# A nanobody against a YdhG-like domain

The starting design was a 124-residue nanobody with no well-defined position on its target, a YdhG-like domain-containing protein from the Terrabacteria group. All structures and binding outcomes described here were computed rather than measured.

Target sequence: MSEILKPYQTVDEYMQQLPEDTLVFMLTVRETLQKTLPQAKEKISWSMPTFWDKKNIIHFAAHKNHMGLYPGVDAIIHFAYRLKGYKTSKGAIQFKYNEKIPLDLIADIAKWCYETGNHP

Starting nanobody: QVQLVESGGGLVQAGDSLTLSCAASGRTLILAGLGWFRQHPGKEREFVASISRYLGTTYYADSVKGRFTISRDDVKNMVYLQMNSLKPEDTAVYYCAAATGLTNVRSPESYAYWGQGTQVTVSS

Backbone model:
């Protein structure tokens, strides 16, 4: 049963409140994004962990049963073929905690967002 | 909270090898990375090496690249620094440090937890 997070201003504060199994998933994704986007800064934007360099590049957030990745609508269109099998909505992609994390896909999406200037 | 304890320091001769160990305990799951810094007398701490928690990405200072190797044992919550081809200029107090993020891994300000330090002395 997830509870509402206490106020947080940093990505670290956000992560420290997560349940243990969710935390491992989220920290693995965070690490992948940091490696992929070494010039980007971490911040909280739209109440979510965010990678930013002059503009928001990509957001990600923990939900009860999945992580949401938020690369924006254009990224979802561009990666549509590789996103077959994942639940998507307006600008968002769901990655279930009980499945293997597709780290290469997540990295490719984030890199594309950064290099093309397409934003959420 | 997280506690870090270094061991393995000592006096060696130039050209020798030495392995430093760092044991992490407490709420280690929140750690994103661990690293080693060193402090020469009268100087600020300088970055030596770090390793990320989940992907195992390693970073090295230029002055130690090729001679030092950082590694991690996730089961034991241990981080090791293998120091080969030691030089007198490697003489310093070596600190284990841990961070909850991976931004600016080379900066001491990015690390929230620190060990007490272990002395390494390399004589010529």
């Amino acid at each position: 049963m997830s509870e509402i997070l206490k106020p947080y201003q940093t990505v670290d504060e956000y992560m420290q409140q997560l349940p243990e199994d969710t935390l491992v998933f989220m920290l693995t994704v965070r690490e992948t994004l940091q490696k992929t986007l070494p010039q980007a800064k971490e911040k909280i934007s739209w109440s979510m962990p965010t990678f930013w360099d002059k503009k928001n590049i990509i957001h990600f957030a923990a939900h009860k049963n999945h992580m949401g990745l938020y690369p924006g609508v254009d990224a979802i269109i561009h990666f549509a073929y590789r996103l077959k099998g994942y639940k998507t909505s307006k600008g968002a992609i769901q990655f279930k905690y009980n499945e293997k994390i597709p780290l290469d896909l997540i990295a490719d999406i984030a890199k594309w967002c950064y290099e093309t200037g397409n934003h959420p | 909270q997280v506690q870090l304890v270094e061991s393995g320091g000592g006096l060696v001769q130039a050209g020798d090898s030495l392995t430093l160990s760092c044991a992490a305990s407490g709420r280690t799951l929140i750690l994103a990375g661990l690293g080693w810094f060193r402090q020469h007398p009268g100087k600020e701490r300088e970055f030596v090496a770090s390793i990320s928690r989940y992907l195992g990405t390693t970073y090295y200072a230029d002055s130690v690249k090729g001679r030092f190797t950082i590694s991690r044992d996730d089961v034991k919550n241990m981080v090791y620094l293998q120091m080969n081809s030691l030089k007198p200029e490697d003489t310093a107090v070596y600190y284990c440090a841990a961070a909850t993020g991976l931004t600016n891994v080379r900066s001491p300000e990015s690390y929230a937890y620190w060990g007490q330090g272990t002395q390494v002395t390399v004589s010529s």

Residues are numbered sequentially along each chain, not by an antibody scheme. All mutations were in the nanobody, and each round was compared with the best design so far, the parent sequence.

## Round 1: G101E + T103L

G101E added an acid to CDR3 and T103L a hydrophobic group, at positions with no established contacts. The pair was predicted to be deleterious and was dropped. Neither design docked convincingly, so contacts offered no explanation.

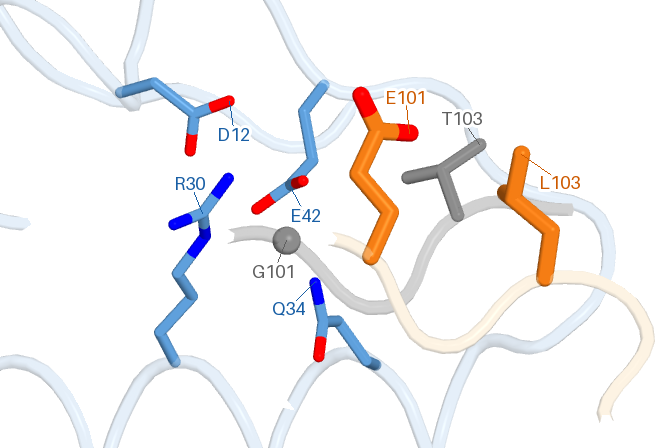
G101E + T103L near target D12, R30, Q34 and E42, with old side chains gray, new ones orange and target residues blue. These views use one predicted model apiece and draw its polar contacts as dashes; the description keeps to bonds found in a majority of the models.

## Round 2: Y54F + T100V

Each mutation removed a hydroxyl, from Y54 in CDR2 and T100 in CDR3, neither of which had a defined partner. Predicted to be beneficial, the pair was kept. F54 lay against target L27 and T28 and made a backbone hydrogen bond to E31, while V100 touched target D12 and made one to R30. Phenylalanine plausibly suited the largely nonpolar helical patch, although either mutation could have driven the gain.

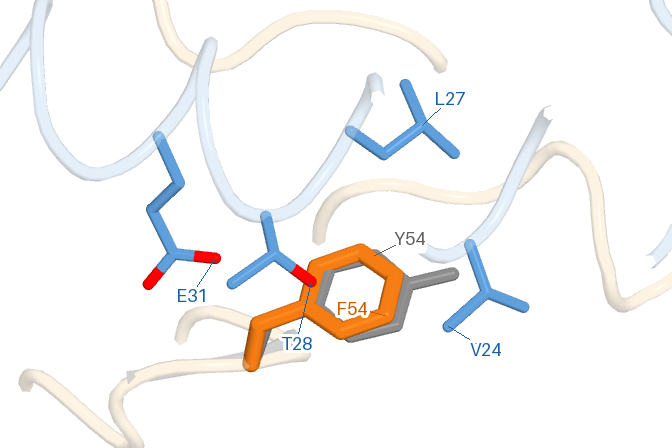
Y54F with target V24, L27, T28 and E31.

## Round 3: A32I

A32I enlarged a CDR1 residue that only grazed target E31. It was predicted to be deleterious, and the parent sequence stood. The nanobody no longer docked reliably; perhaps the branched side chain did not fit this particular arrangement of the loops.

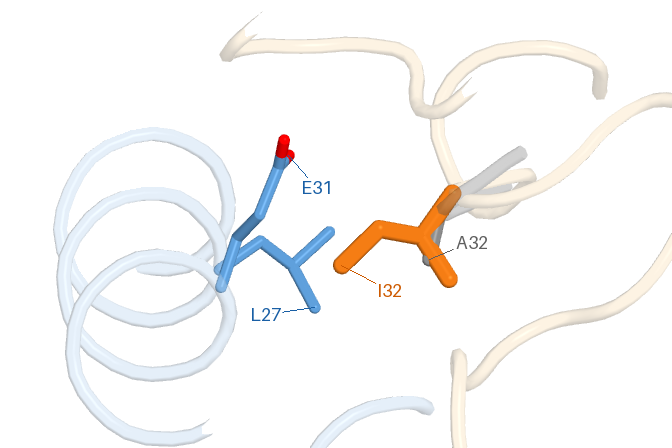
A32I with target L27 and E31.

## Round 4: I30L + S52F

I30 in CDR1 rested on target L23, and S52 in CDR2 touched and hydrogen-bonded to target E31. I30L + S52F was set aside after a deleterious prediction. No clear binding mode remained. Phenylalanine cannot replace serine's hydrogen bond, though the reshaped residue 30 may also have mattered.

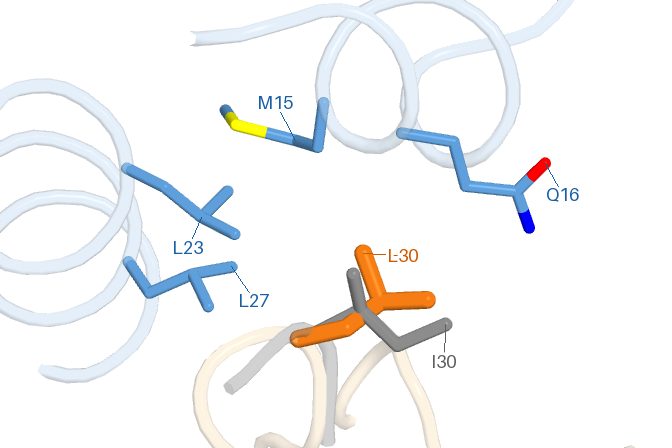
I30L with target M15, Q16, L23 and L27.

## Round 5: L29N + T103R

L29 in CDR1 leaned on target E20, and T103 hydrogen-bonded to target E42. L29N + T103R was predicted to be beneficial and entered the parent sequence. N29 still met E20, whereas R103 merely brushed target Q34. An amide may be a better neighbor for glutamate than leucine is, but the contacts did not clearly account for the gain.

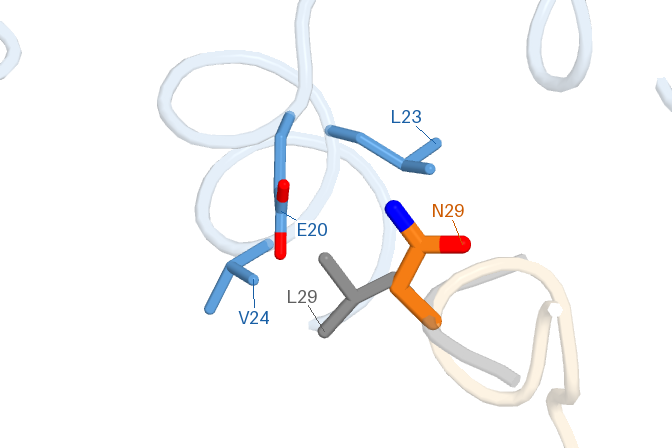
L29N with target E20, L23 and V24.

## Round 6: F54Y + V100I

F54 covered target V24, L27 and T28, and V100 touched target D12; they made backbone hydrogen bonds to E31 and R30, respectively. F54Y + V100I, which enlarged each slightly, was predicted to be strongly deleterious and was discarded. The placement became uncertain, possibly because of a hydroxyl on a nonpolar patch or extra bulk beside D12.

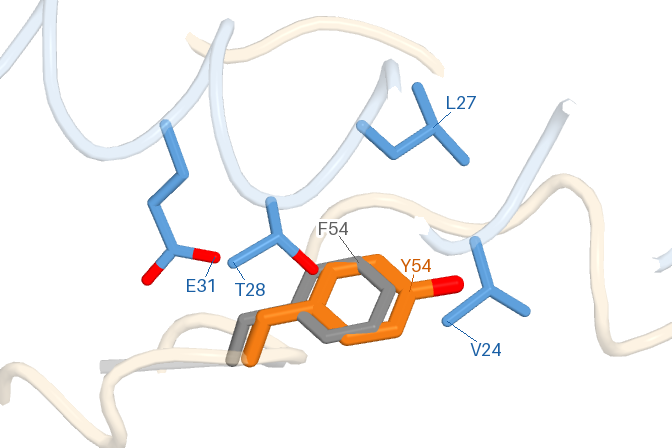
F54Y with target V24, L27, T28 and E31.

## Round 7: S52H + L55H

Both S52 and its CDR2 neighbor L55 hydrogen-bonded to target E31, the latter through backbone, and L55 also lay against E31 and K35. The prediction for S52H + L55H was strongly deleterious, leaving the parent sequence unchanged. No reliable complex emerged. Two rigid rings may have crowded the loop around the glutamate.

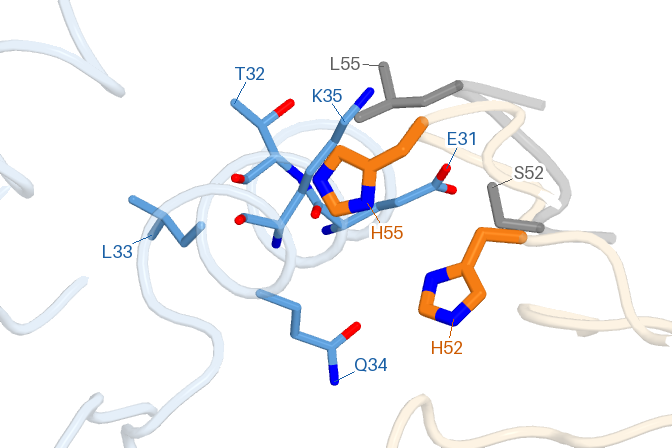
S52H + L55H, laid onto the earlier design's pose, with target E31, T32, L33, Q34 and K35.

## Round 8: N29Q + F54W

N29Q lengthened the amide beside target E20, and F54W widened the ring over target V24, L27 and T28. Together they were predicted to be strongly deleterious and were not retained. Docking was again ill-defined. The indole may have been too large, but its effect could not be separated from glutamine's.

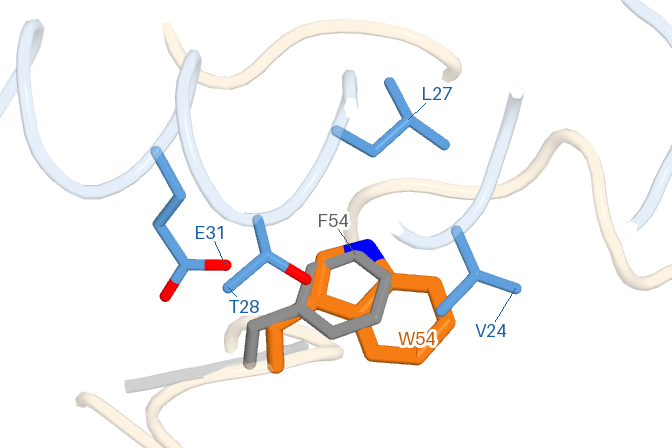
F54W with target V24, L27, T28 and E31.

## Round 9: S52Y + L102I

S52 hydrogen-bonded to target E31, which L102 in CDR3 also touched. S52Y + L102I was rejected, being predicted to be strongly deleterious. The nanobody lost its defined position. All three ring substitutions at 52 had now accompanied such a loss, suggesting limited room, although none was tested alone.

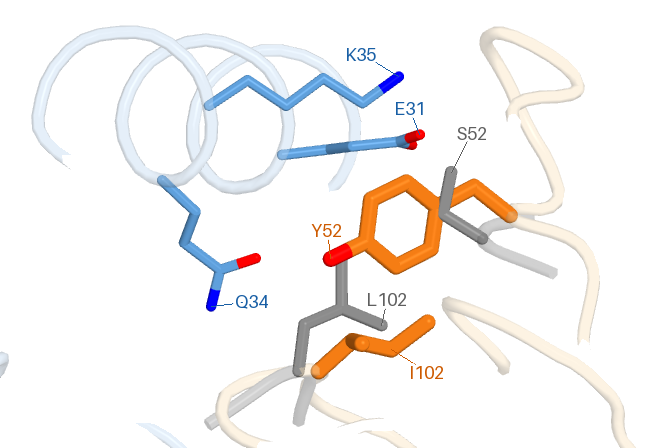
S52Y + L102I with target E31, Q34 and K35.

## Round 10: F54H + V100T

F54H and V100T added polarity at positions touching the target's V24, L27 and T28 patch and its D12, respectively. This variant was predicted to be strongly deleterious and went no further. It had no dependable placement. Histidine probably matches that patch less well than phenylalanine, though this round alone could not assign the loss.

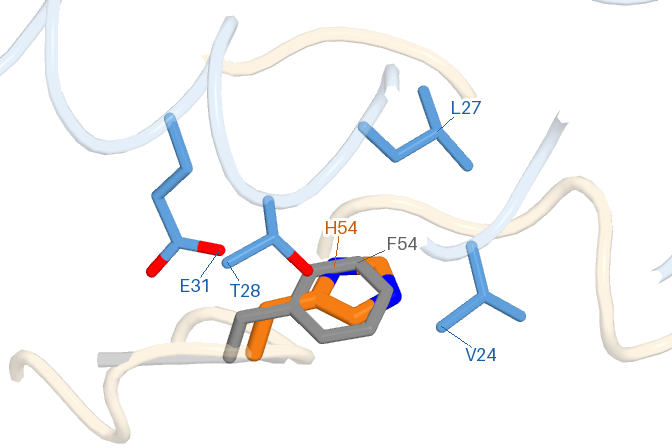
F54H with target V24, L27, T28 and E31.

## Round 11: A32I + V100T

A32 lightly touched target E31, while V100 rested on target D12 with a backbone hydrogen bond to R30. A32I + V100T was predicted to be strongly beneficial and became the parent sequence.

I32 packed against target R30 and E31, whose side chains have nonpolar stems. T100 hydrogen-bonded to D12, as valine's side chain cannot, and its backbone bond now went to target Q34. Nanobody I30 gained contacts with target D12, M15 and L23. Both mutations had appeared in losing variants, so their value apparently depended on each other or on the surrounding sequence.

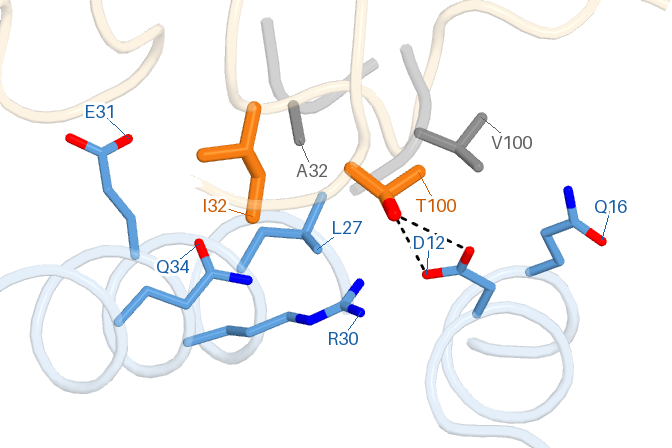
A32I + V100T with target D12, Q16, L27, R30, E31 and Q34.

## Round 12: I30K + I32Y

I30 nestled among target D12, M15, Q16 and L23, and I32 lay on target R30 and E31. Predicted to be strongly deleterious, I30K + I32Y was abandoned. The complex lost definition, plausibly because a charge and a broad ring were poor substitutes for two compact hydrophobic groups.

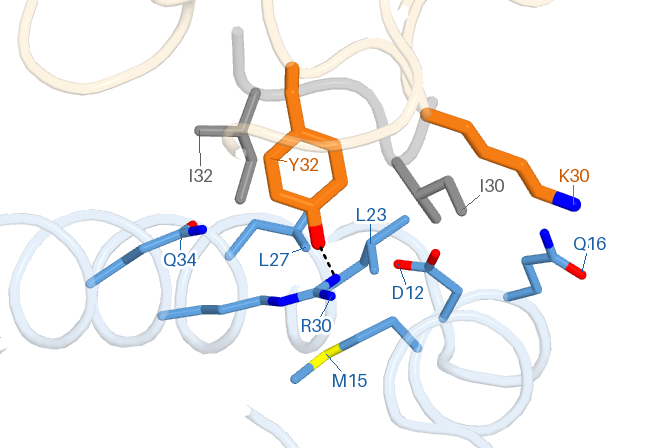
I30K + I32Y with target D12, M15, Q16, L23, L27, R30 and Q34.

## Round 13: I32T + F54I

I32T shrank the residue on target R30 and E31, and F54I removed the ring from target L27, T28 and E31. The combination was predicted to be strongly deleterious and was not adopted. T32 only skimmed L27 and R30, while I54 kept L27 and T28 but lost E31. Nanobody I30 also lost target D12, M15 and L23. Looser packing probably outweighed the gains, which included a hydrogen bond from nanobody N29 to target E20.

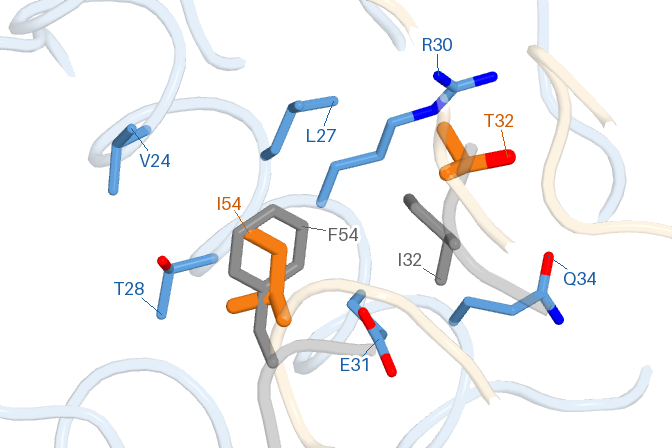
I32T + F54I with target V24, L27, T28, R30, E31 and Q34.

## Round 14: G33L

G33L added a side chain at a CDR1 position with no persistent target contact. The mutation was predicted to be beneficial and was carried forward. L33 made no lasting contact either, but nanobody L102 shifted from target E31 to K35. The effect was presumably indirect, perhaps through stiffening or supporting the loops.

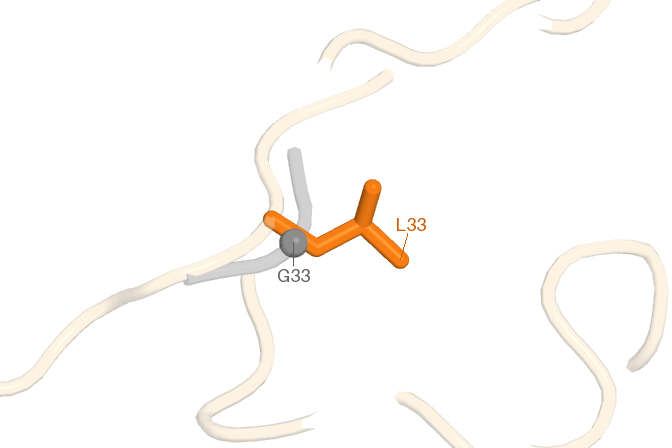
G33L, with no target residue close enough to be drawn.

## Round 15: N29Y + R103W

N29 hydrogen-bonded to target Q16 and touched L23, while R103 lay against target K41. With N29Y + R103W predicted to be strongly deleterious, the parent sequence was retained. W103 reached target Q34, E42 and F51, but Y29 kept only L23, and nanobody I30 lost target M15 and L23. The new aromatic contacts seemingly did not compensate for disturbing CDR1.

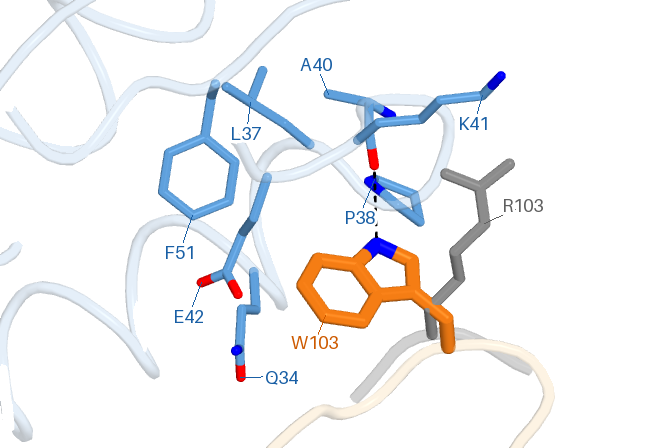
R103W with target Q34, L37, P38, A40, K41, E42 and F51.

## Round 16: F54Y + T100S

F54 contacted target L27, T28 and E31, and T100 both packed against and hydrogen-bonded to target D12. Adding a hydroxyl with F54Y and removing a methyl with T100S was predicted to be strongly deleterious, and neither was kept. The hydrogen bonds at both positions survived, and nanobody R27 and N29 gained others. However, Y54 no longer packed on E31, nor S100 on D12, and nanobody I30 lost target M15 and L23. Close packing appeared to matter more than added hydrogen bonds.

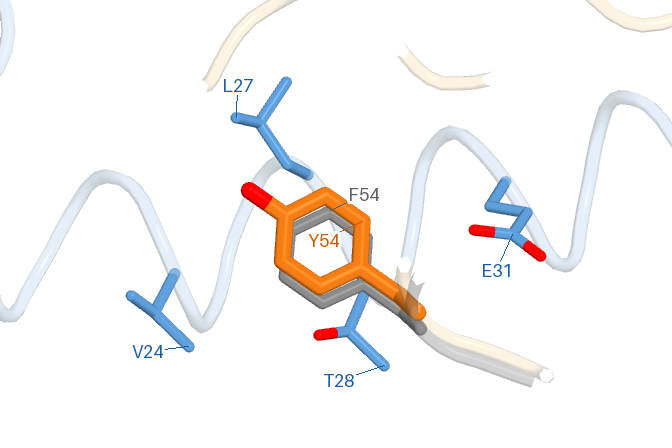
F54Y with target V24, L27, T28 and E31.

## Round 17: I32L + F54M

I32L moved the branch point of the residue on target R30 and E31, and F54M placed a flexible chain over target L27, T28 and E31. The pair was predicted to be deleterious, so the parent sequence remained. L32 added target L27 and M54 added V24. The backbone hydrogen bond to target Q34 passed from nanobody T100 to L102. These contacts did not readily explain the decline, though greater flexibility may have carried a cost.

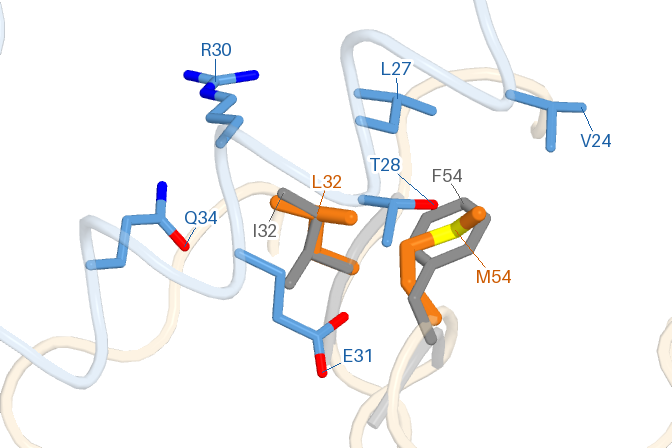
I32L + F54M with target V24, L27, T28, R30, E31 and Q34.

## The resulting design

The best design came from round 14. It differed from the start by L29N + A32I + G33L + Y54F + T103R, position 100 having returned to threonine. It was predicted to bind far better than the starting nanobody, through a confidently modelled interface.

Final nanobody: QVQLVESGGGLVQAGDSLTLSCAASGRTNILILLGWFRQHPGKEREFVASISRFLGTTYYADSVKGRFTISRDDVKNMVYLQMNSLKPEDTAVYYCAAATGLRNVRSPESYAYWGQGTQVTVSS

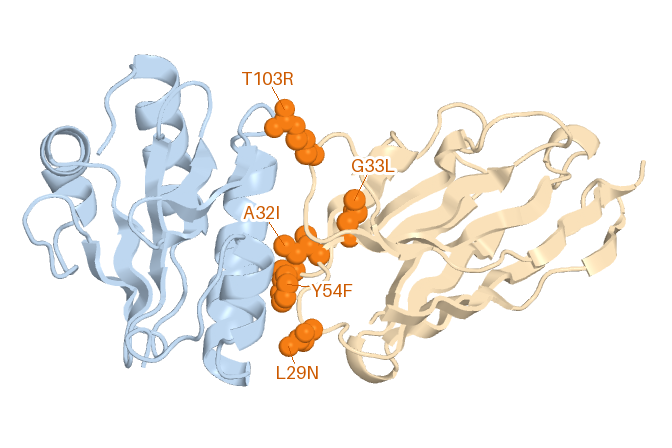
The final complex, with the target pale blue, the nanobody pale orange and side chains that differ from the start as orange spheres.

## What the target favors

The predictions favored close packing along the target's helical surface from D12 to K35. Isoleucine suited nanobody position 30, against target D12, M15, Q16 and L23, and position 32, against R30 and E31. Phenylalanine was preferred at 54, over target L27 and T28.

The favored polar partners were small. Nanobody N29 hydrogen-bonded to target Q16, T100 to D12 and T57 to K35. Target E31 was the hub, bonding to nanobody S52 and, through backbone hydrogen bonds, to residues 53 to 55. Nanobody L102 lay on target Q34 and K35 and R103 on K41, while leucine at 33 helped without steady contact.

The predictions argued against rings at nanobody position 52, replacements for F54, and changes that pulled I30 away from target M15 and L23. Most mutations were tested in pairs, so these preferences are inferences that may depend on the surrounding sequence.